# Substitutions in a nanobody against a bacterial phosphoadenosine phosphosulphate reductase domain-containing protein

Target sequence: MSIIDEALNDLSKARSISAKALVAYSGGKDSLVVTDLAVRSFESVEGFFMYLVPGLECVERQLEEGRKWFGIKIRLYPHWIAAKYVREGVYCNDWHGNNDLPEWKLNDIYALAMQEAKIPFILTGAKRADSGWRRRFMTTNYKEAVRNPIAGWHKYDVLAYLRARHIPEPPSSGKSATGIDLSTPSLLWLHDTYPDDFKRLCEYFPFAEAVVWRRKFYGI

Starting nanobody, numbered sequentially along the chain: QVQLVESGGGLVQPGGSLRLSCAASGFTIRLYDMGWYRQAPGKQRELVARFINEARTDYADSVKGRFTISGDNAKNTVYLQMNSLKPEDTAVYYCNADDAFGALRGEESSYWGQGTQVTVSS

Here is the predicted structure of the unmutated complex.
Amino acid sequence: MSIIDEALNDLSKARSISAKALVAYSGGKDSLVVTDLAVRSFESVEGFFMYLVPGLECVERQLEEGRKWFGIKIRLYPHWIAAKYVREGVYCNDWHGNNDLPEWKLNDIYALAMQEAKIPFILTGAKRADSGWRRRFMTTNYKEAVRNPIAGWHKYDVLAYLRARHIPEPPSSGKSATGIDLSTPSLLWLHDTYPDDFKRLCEYFPFAEAVVWRRKFYGI
Amino acid sequence: QVQLVESGGGLVQPGGSLRLSCAASGFTIRLYDMGWYRQAPGKQRELVARFINEARTDYADSVKGRFTISGDNAKNTVYLQMNSLKPEDTAVYYCNADDAFGALRGEESSYWGQGTQVTVSS
Repeated sequence: MSIIDEALNDLSKARSISAKALVAYSGGKDSLVVTDLAVRSFESVEGFFMYLVPGLECVERQLEEGRKWFGIKIRLYPHWIAAKYVREGVYCNDWHGNNDLPEWKLNDIYALAMQEAKIPFILTGAKRADSGWRRRFMTTNYKEAVRNPIAGWHKYDVLAYLRARHIPEPPSSGKSATGIDLSTPSLLWLHDTYPDDFKRLCEYFPFAEAVVWRRKFYGI
Repeated sequence: QVQLVESGGGLVQPGGSLRLSCAASGFTIRLYDMGWYRQAPGKQRELVARFINEARTDYADSVKGRFTISGDNAKNTVYLQMNSLKPEDTAVYYCNADDAFGALRGEESSYWGQGTQVTVSS
């Protein structure tokens, strides 16, 4: 039995719970594979994307390409880590003694996405091979609510799938509009490639501009 | 037993319409790239319309704007709505199913129906 058939069989089991699927659509290679499998396995598919900064043009463009390619709706939610960054003062002013900000977690966003879509589970592109951690240490308190149909796949399987299905391979981490984070490589990439979006990010994280200054004056 | 059964062909006047149906049994059409081909006497079989996915469909230039392919996964059936028919549309129309994941399995799985005659004549 091929790894394709294993994934399709897992999705068939999920289909017995709901004819509609909800995909954690990160825009990365793994999420594209799961989305493609889902549109072939379910009567309808919806996705959701967690943004770090709202309104980035490069992100909106890439999401619109995905909506058109797969024929799906993709809802937007704030990424759970954004509140952590603000609370910790990452490239922004720390909140002076203010610990009243809600502590959002991944599962809070998952619950909201499932509630709004009225679908009782989420499909993700998580694989056991991703972290070098054993499968038991993959994040979640999920049971049947989070399903990982490609959990047994390796990077080579994902890339082979995209090629065979003619799905454009997204850029590697740190060079992807949907993979923007606050790391120096990601910020420099955004500044160099989409300077207006970088300015918009700096509205939320004003000190992020420091990575550009450090490169300019120190070569780092 | 895998089977594709076309229906809905017949005789129609120029400018008329027909709706072809292709009922599949023995497999699930959602896992296949479904399409319609046609063959006129003395000619080679040619693509008419083919699903690539729900959002993408390929049509022959000669039928664009006149023919529409659609599917009903619940009935395991694919349709071809043919409008503004012309005498040159006269042919046997065949339903085809190609495994969407065949290249990934290293197998070729392609099924054809028996065909249904469409005749456009004044």

Every structure and binding outcome described here came from computational prediction, and none was measured.

## 1. Asp33Ser

Replacing Asp33 in the binder's CDR1 with serine gave a mutant that was predicted to bind worse than the starting design. The aspartate had formed a salt bridge with target Arg40, and with serine the nanobody could not be placed reliably on the target. A short, neutral hydroxyl was probably a poor substitute for a carboxylate facing arginine. Asp33 stayed.

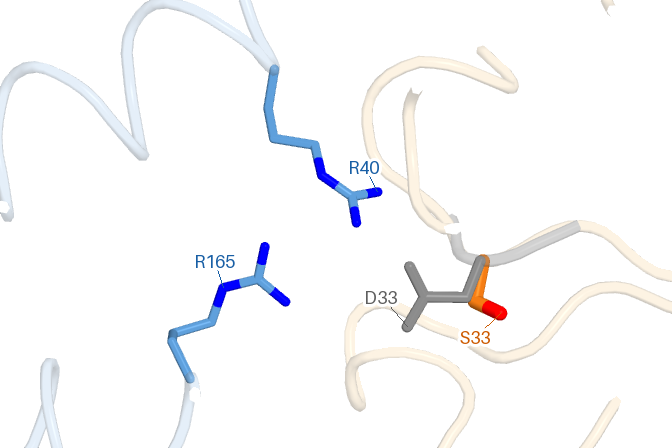
Asp33Ser overlaid on the earlier design's pose, with the old side chain in gray, the new one in orange, and target Arg40 and Arg165 in blue. In every panel, a dashed line is a polar contact in that particular model; only those that persist from model to model count as bonds in the text.

## 2. Leu31Phe and Glu54Lys

With Leu31Phe in CDR1 and Glu54Lys in CDR2, this mutant outperformed the starting design in silico. Leu31 had rested against target Arg40, whereas the phenylalanine only grazed target Leu8, Arg40 and Ser41. Position 54 made marginal contact with target Glu43 both before and after. Elsewhere, binder Arg30 lost its packing on target Ser41, and binder Ile52 its backbone hydrogen bond to target Arg40.

These contacts did not explain the gain. Lysine may have suited the negative charge of Glu43 better than glutamate did, but neither substitution was tested alone. Both were carried forward.

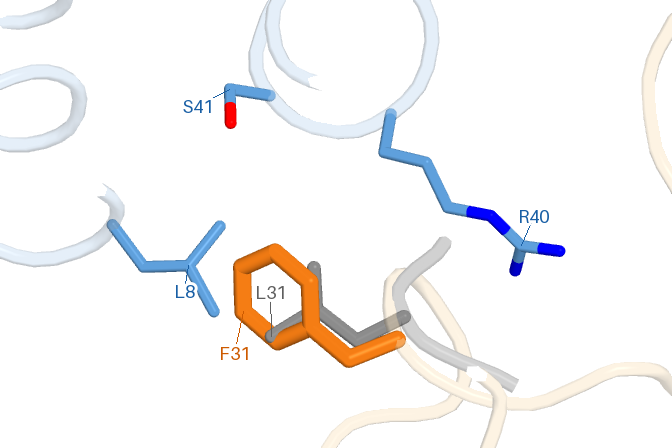
Leu31Phe with target Leu8, Arg40 and Ser41.

## 3. Asn53Thr

Asn53Thr, in CDR2, was expected to enhance affinity greatly over the best design so far. Asparagine had only brushed target Val39, while threonine packed against it, and binder Arg30 regained its contact with target Ser41. Threonine has a methyl group that asparagine lacks, which plausibly made it a better partner for the nonpolar valine. The substitution was kept.

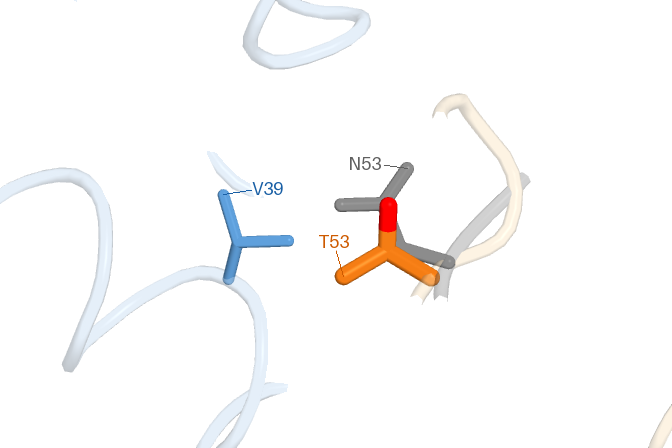
Asn53Thr beside target Val39.

## 4. Ile52Glu

The CDR2 substitution Ile52Glu was computed to be roughly neutral. Isoleucine had made a backbone hydrogen bond to target Arg40, and glutamate instead formed a salt bridge with target Arg165. Meanwhile, binder Arg30 and Phe31 lost the packing they had by then on target Ser41 and Leu8, respectively. The new charge pair may simply have offset those losses. The best design so far retained Ile52.

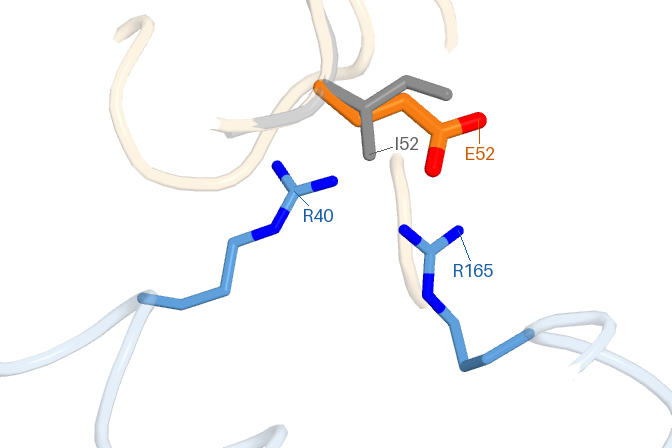
Ile52Glu with target Arg40 and Arg165.

## 5. Arg30Trp and Arg56Asp

Combining Arg30Trp in CDR1 with Arg56Asp in CDR2 produced a mutant predicted to bind far worse. Arg30, despite lying near the like charge of target Arg15, had packed on target Arg40 and Ser41 and made a backbone hydrogen bond to Arg40. Arg56 had lain against target Trp69, close to the positive charge of target Arg165.

An aspartate near Arg165 might look attractive, but the mutant had no dependable binding pose. Perhaps a rigid indole and a short carboxylate could not reproduce the packing of long, flexible arginines. The damage could not be assigned to either substitution, and both were dropped.

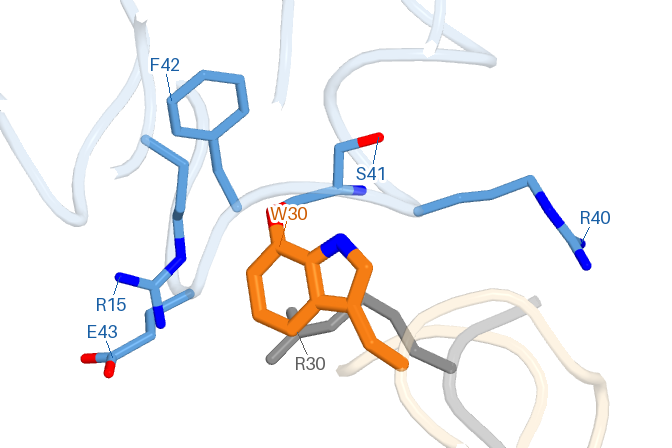
Arg30Trp among target Arg15, Arg40, Ser41, Phe42 and Glu43.

## 6. Arg30Leu and Ile52Val

The mutant carrying Arg30Leu in CDR1 and Ile52Val in CDR2 underperformed the best design so far by a wide margin in silico. Both positions kept their backbone hydrogen bonds to target Arg40. Leu30 also still packed on Arg40 and removed the like-charge pairing with target Arg15, but it no longer reached target Ser41. That hinted at position 30 as the cause, although this pair alone could not establish it. Neither substitution was kept.

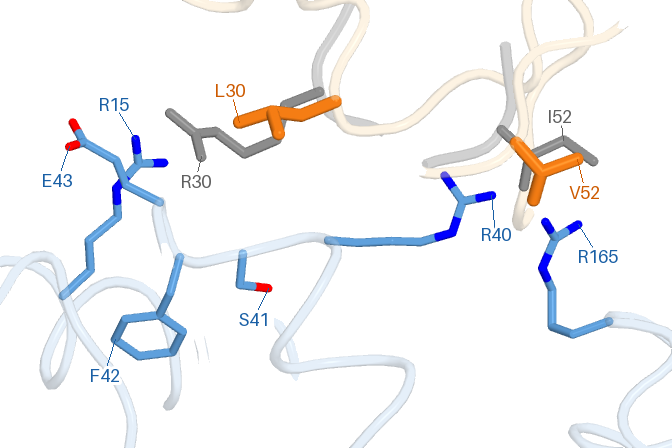
Arg30Leu and Ile52Val with target Arg15, Arg40, Ser41, Phe42, Glu43 and Arg165.

## 7. Ile52Val

On its own, Ile52Val was predicted to be harmless, though it brought no gain. Valine made only faint contact with target Arg40 and Arg165, and here the backbone hydrogen bond to Arg40 was absent. As with glutamate, losing that bond seemed to be tolerable. The result also pointed to Arg30Leu as the main problem in the previous mutant. Ile52 remained in place.

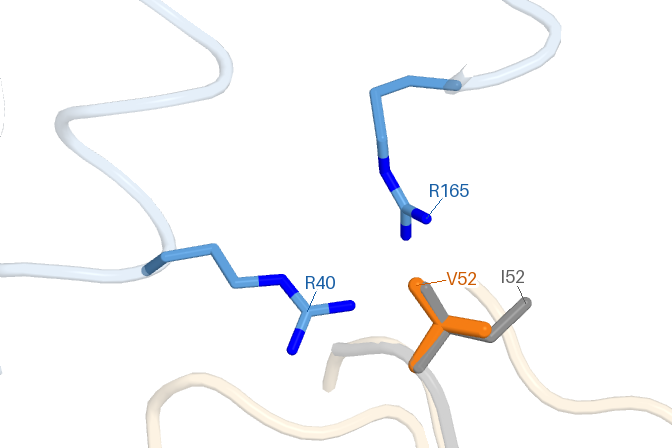
Ile52Val near target Arg40 and Arg165.

## 8. Asp33Arg

Reversing a CDR1 charge with Asp33Arg was computed to be highly unfavorable. In the best design so far, Asp33 formed salt bridges with both target Arg40 and Arg165, whereas the mutant yielded no convincing complex. The likely reason was that a bulky positive side chain between those arginines turned attraction into repulsion. The substitution was discarded.

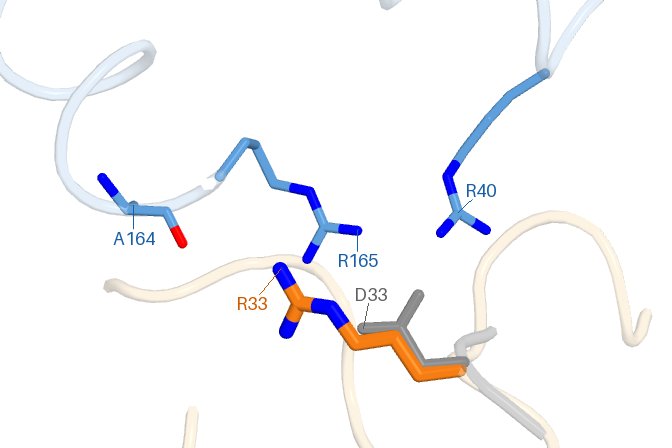
Asp33Arg overlaid on the earlier design's pose, with target Arg40, Ala164 and Arg165.

## 9. Leu104Glu

In CDR3, Leu104Glu was expected to reduce affinity sharply. Leucine had sat against target Ala160, Tyr161 and Ala164, a largely nonpolar helical surface. With glutamate, the nanobody's position on the target became uncertain. Burying a carboxylate means stripping away its water, and this patch probably offered little in return. Leu104 was retained.

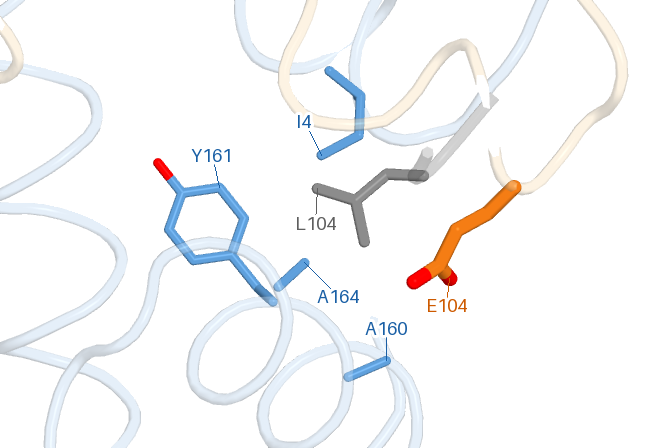
Leu104Glu superimposed on the earlier design's pose, with target Ile4, Ala160, Tyr161 and Ala164.

## 10. Ala103Pro

Ala103Pro, at the neighboring CDR3 position, was predicted to be helpful. Neither alanine nor proline touched the target consistently, so direct contacts did not account for the result. Proline restricts backbone motion and may have steadied the loop that presents binder Phe101 and Leu104 to the target. This mutant became the best design so far.

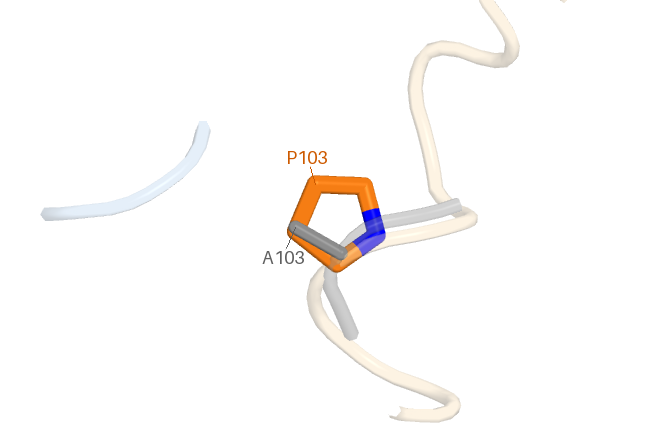
Ala103Pro, with no target residue near enough to be drawn.

## 11. Asp33Asn

The CDR1 mutant Asp33Asn was predicted to bind far worse than the best design so far. The salt bridges to target Arg40 and Arg165 gave way to a hydrogen bond with Arg40. Binder Arg30 also lost its hydrogen bond to the backbone of Arg40, and binder Arg105 its packing on target Asp5.

Asparagine is nearly the same size and shape as aspartate, which made this a fairly clean test of charge. Together with the serine and arginine results, it suggested that position 33 needed its negative charge. Asp33 stayed.

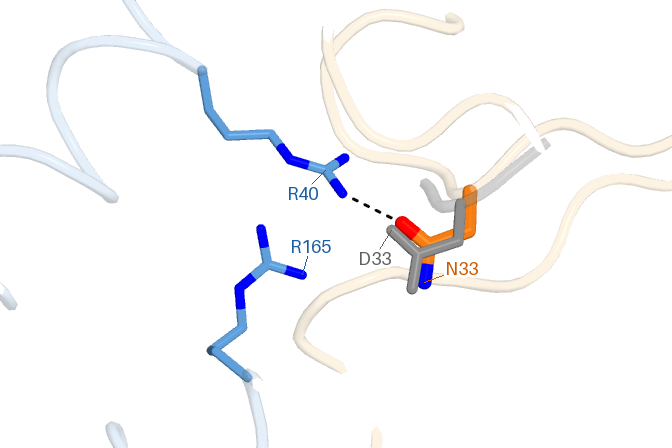
Asp33Asn with target Arg40 and Arg165.

## 12. Phe31Asp

Changing Phe31 in CDR1 to aspartate was computed to be unfavorable. The ring had packed against target Leu8 and Arg40, which the aspartate hardly reached. Binder Arg30 lost both its hydrogen bond to the Arg40 backbone and its salt bridge with target Glu43, and binder Arg56 lost a hydrogen bond to the backbone of target Arg165.

Putting an acid near Arg40 did not create a salt bridge here. Position 31 appeared better served by nonpolar bulk, and phenylalanine was kept.

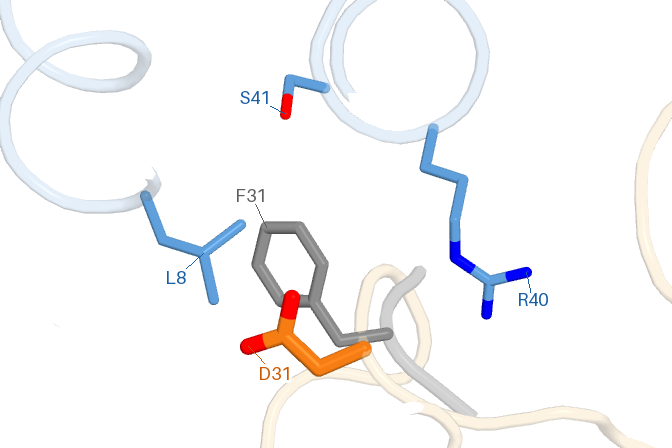
Phe31Asp beside target Leu8, Arg40 and Ser41.

## 13. Ala55Ile

Ala55Ile, in CDR2, was predicted to be very harmful. Alanine had fitted against target Phe70, but isoleucine met target Gly71 instead, and the nanobody shifted on the target. Over in CDR1, Arg30 lost its contacts with target Ser41 and Glu43, and Phe31 came off target Leu8. The larger side chain probably did not fit and levered other parts of the interface out of place. It was not carried forward.

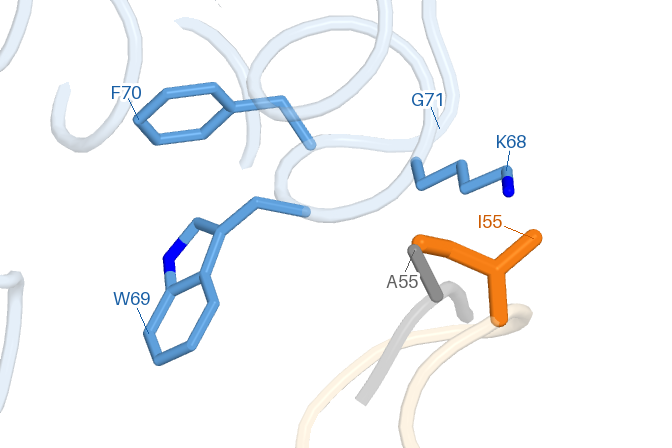
Ala55Ile with target Lys68, Trp69, Phe70 and Gly71.

## 14. Ala55Val

Ala55Val, a smaller increase in size at the same position, underperformed heavily in silico. Valine likewise contacted target Gly71 in place of Phe70. Binder Lys54 gained a hydrogen bond to the backbone of target Glu43. However, binder Arg30 lost its hydrogen bond to the target's Arg40 backbone and its packing on Ser41, while binder Phe31 again left target Leu8. Even a modest beta-branched side chain seemed too much for this spot, so Ala55 was retained.

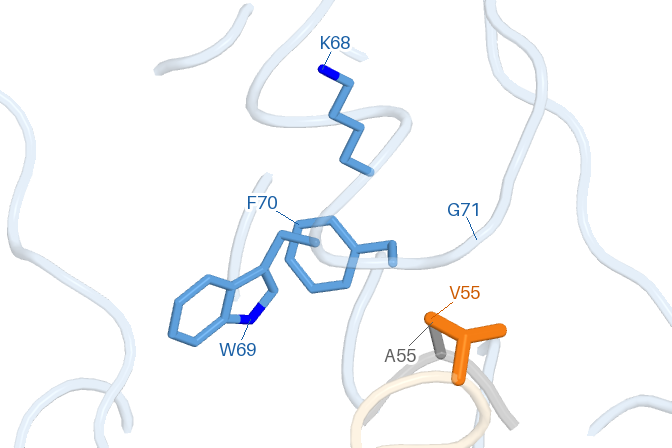
Ala55Val with target Lys68, Trp69, Phe70 and Gly71.

## 15. Arg30Leu

As a single CDR1 substitution, Arg30Leu was expected to reduce affinity greatly. Arginine had hydrogen-bonded with target Arg40, packed on Arg40 and Ser41, and formed a salt bridge with target Glu43. Leucine preserved only the packing on Arg40, and binder Phe31 lost its own packing on that residue.

This supported the reading of mutant 6. Arginine's reach and polar contacts apparently outweighed any repulsion from target Arg15, and Arg30 stayed.

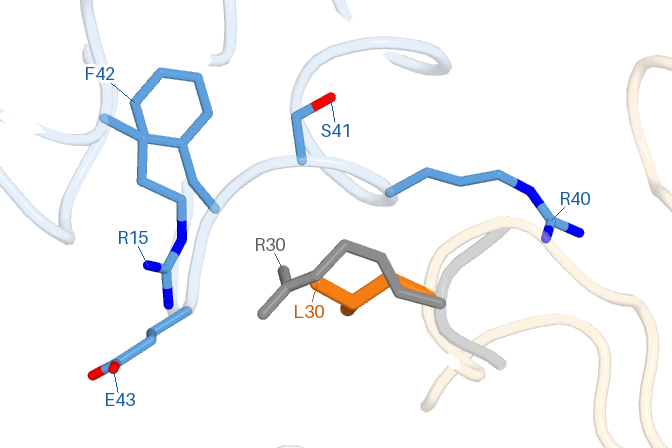
Arg30Leu among target Arg15, Arg40, Ser41, Phe42 and Glu43.

## The best design and what the target favored

The best design overall was mutant 10, which carried Leu31Phe, Asn53Thr, Glu54Lys and Ala103Pro. It was predicted to bind far better than the starting nanobody, and its interface was modelled with confidence.

Final sequence: QVQLVESGGGLVQPGGSLRLSCAASGFTIRFYDMGWYRQAPGKQRELVARFITKARTDYADSVKGRFTISGDNAKNTVYLQMNSLKPEDTAVYYCNADDAFGPLRGEESSYWGQGTQVTVSS

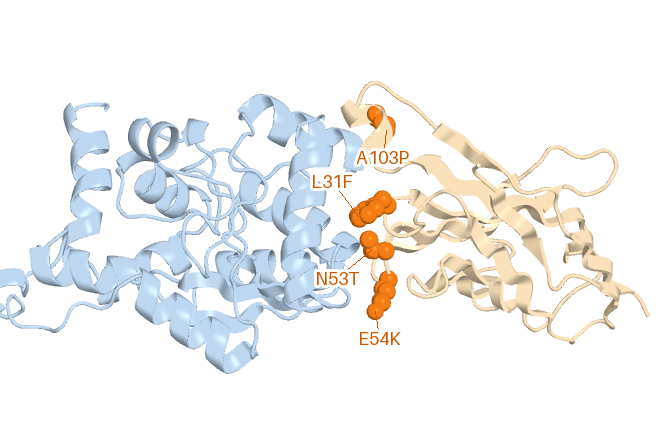
The whole final complex, with the target in pale blue, the binder in pale orange and the side chains that differ from the start as orange spheres.

The modelled interface centered on target Arg40, which binder residues 30 to 33 all contacted. The predictions favored a negative Asp33 bridging target Arg40 and Arg165, a long, positive Arg30 reaching target Ser41 and Glu43, and a nonpolar residue such as Phe31 against target Leu8.

In CDR2, they favored Thr53 against target Val39 and a small Ala55 beside target Phe70. Position 52 tolerated both valine and glutamate, while the separate contributions of Lys54 and Arg56 remained unresolved. In CDR3, they favored a hydrophobic Leu104 on the helix around target Tyr161, with proline just before it. Binder Phe101 lay against target Ile4, Leu8, Leu37, Arg40, Tyr161 and Arg165, and binder Arg105 paired with target Asp5, although neither was varied.

The predictions argued against neutralizing or reversing the charge at binder position 33, swapping Arg30 for a hydrophobic residue, placing acids at 31 or 104, and adding branched bulk at 55.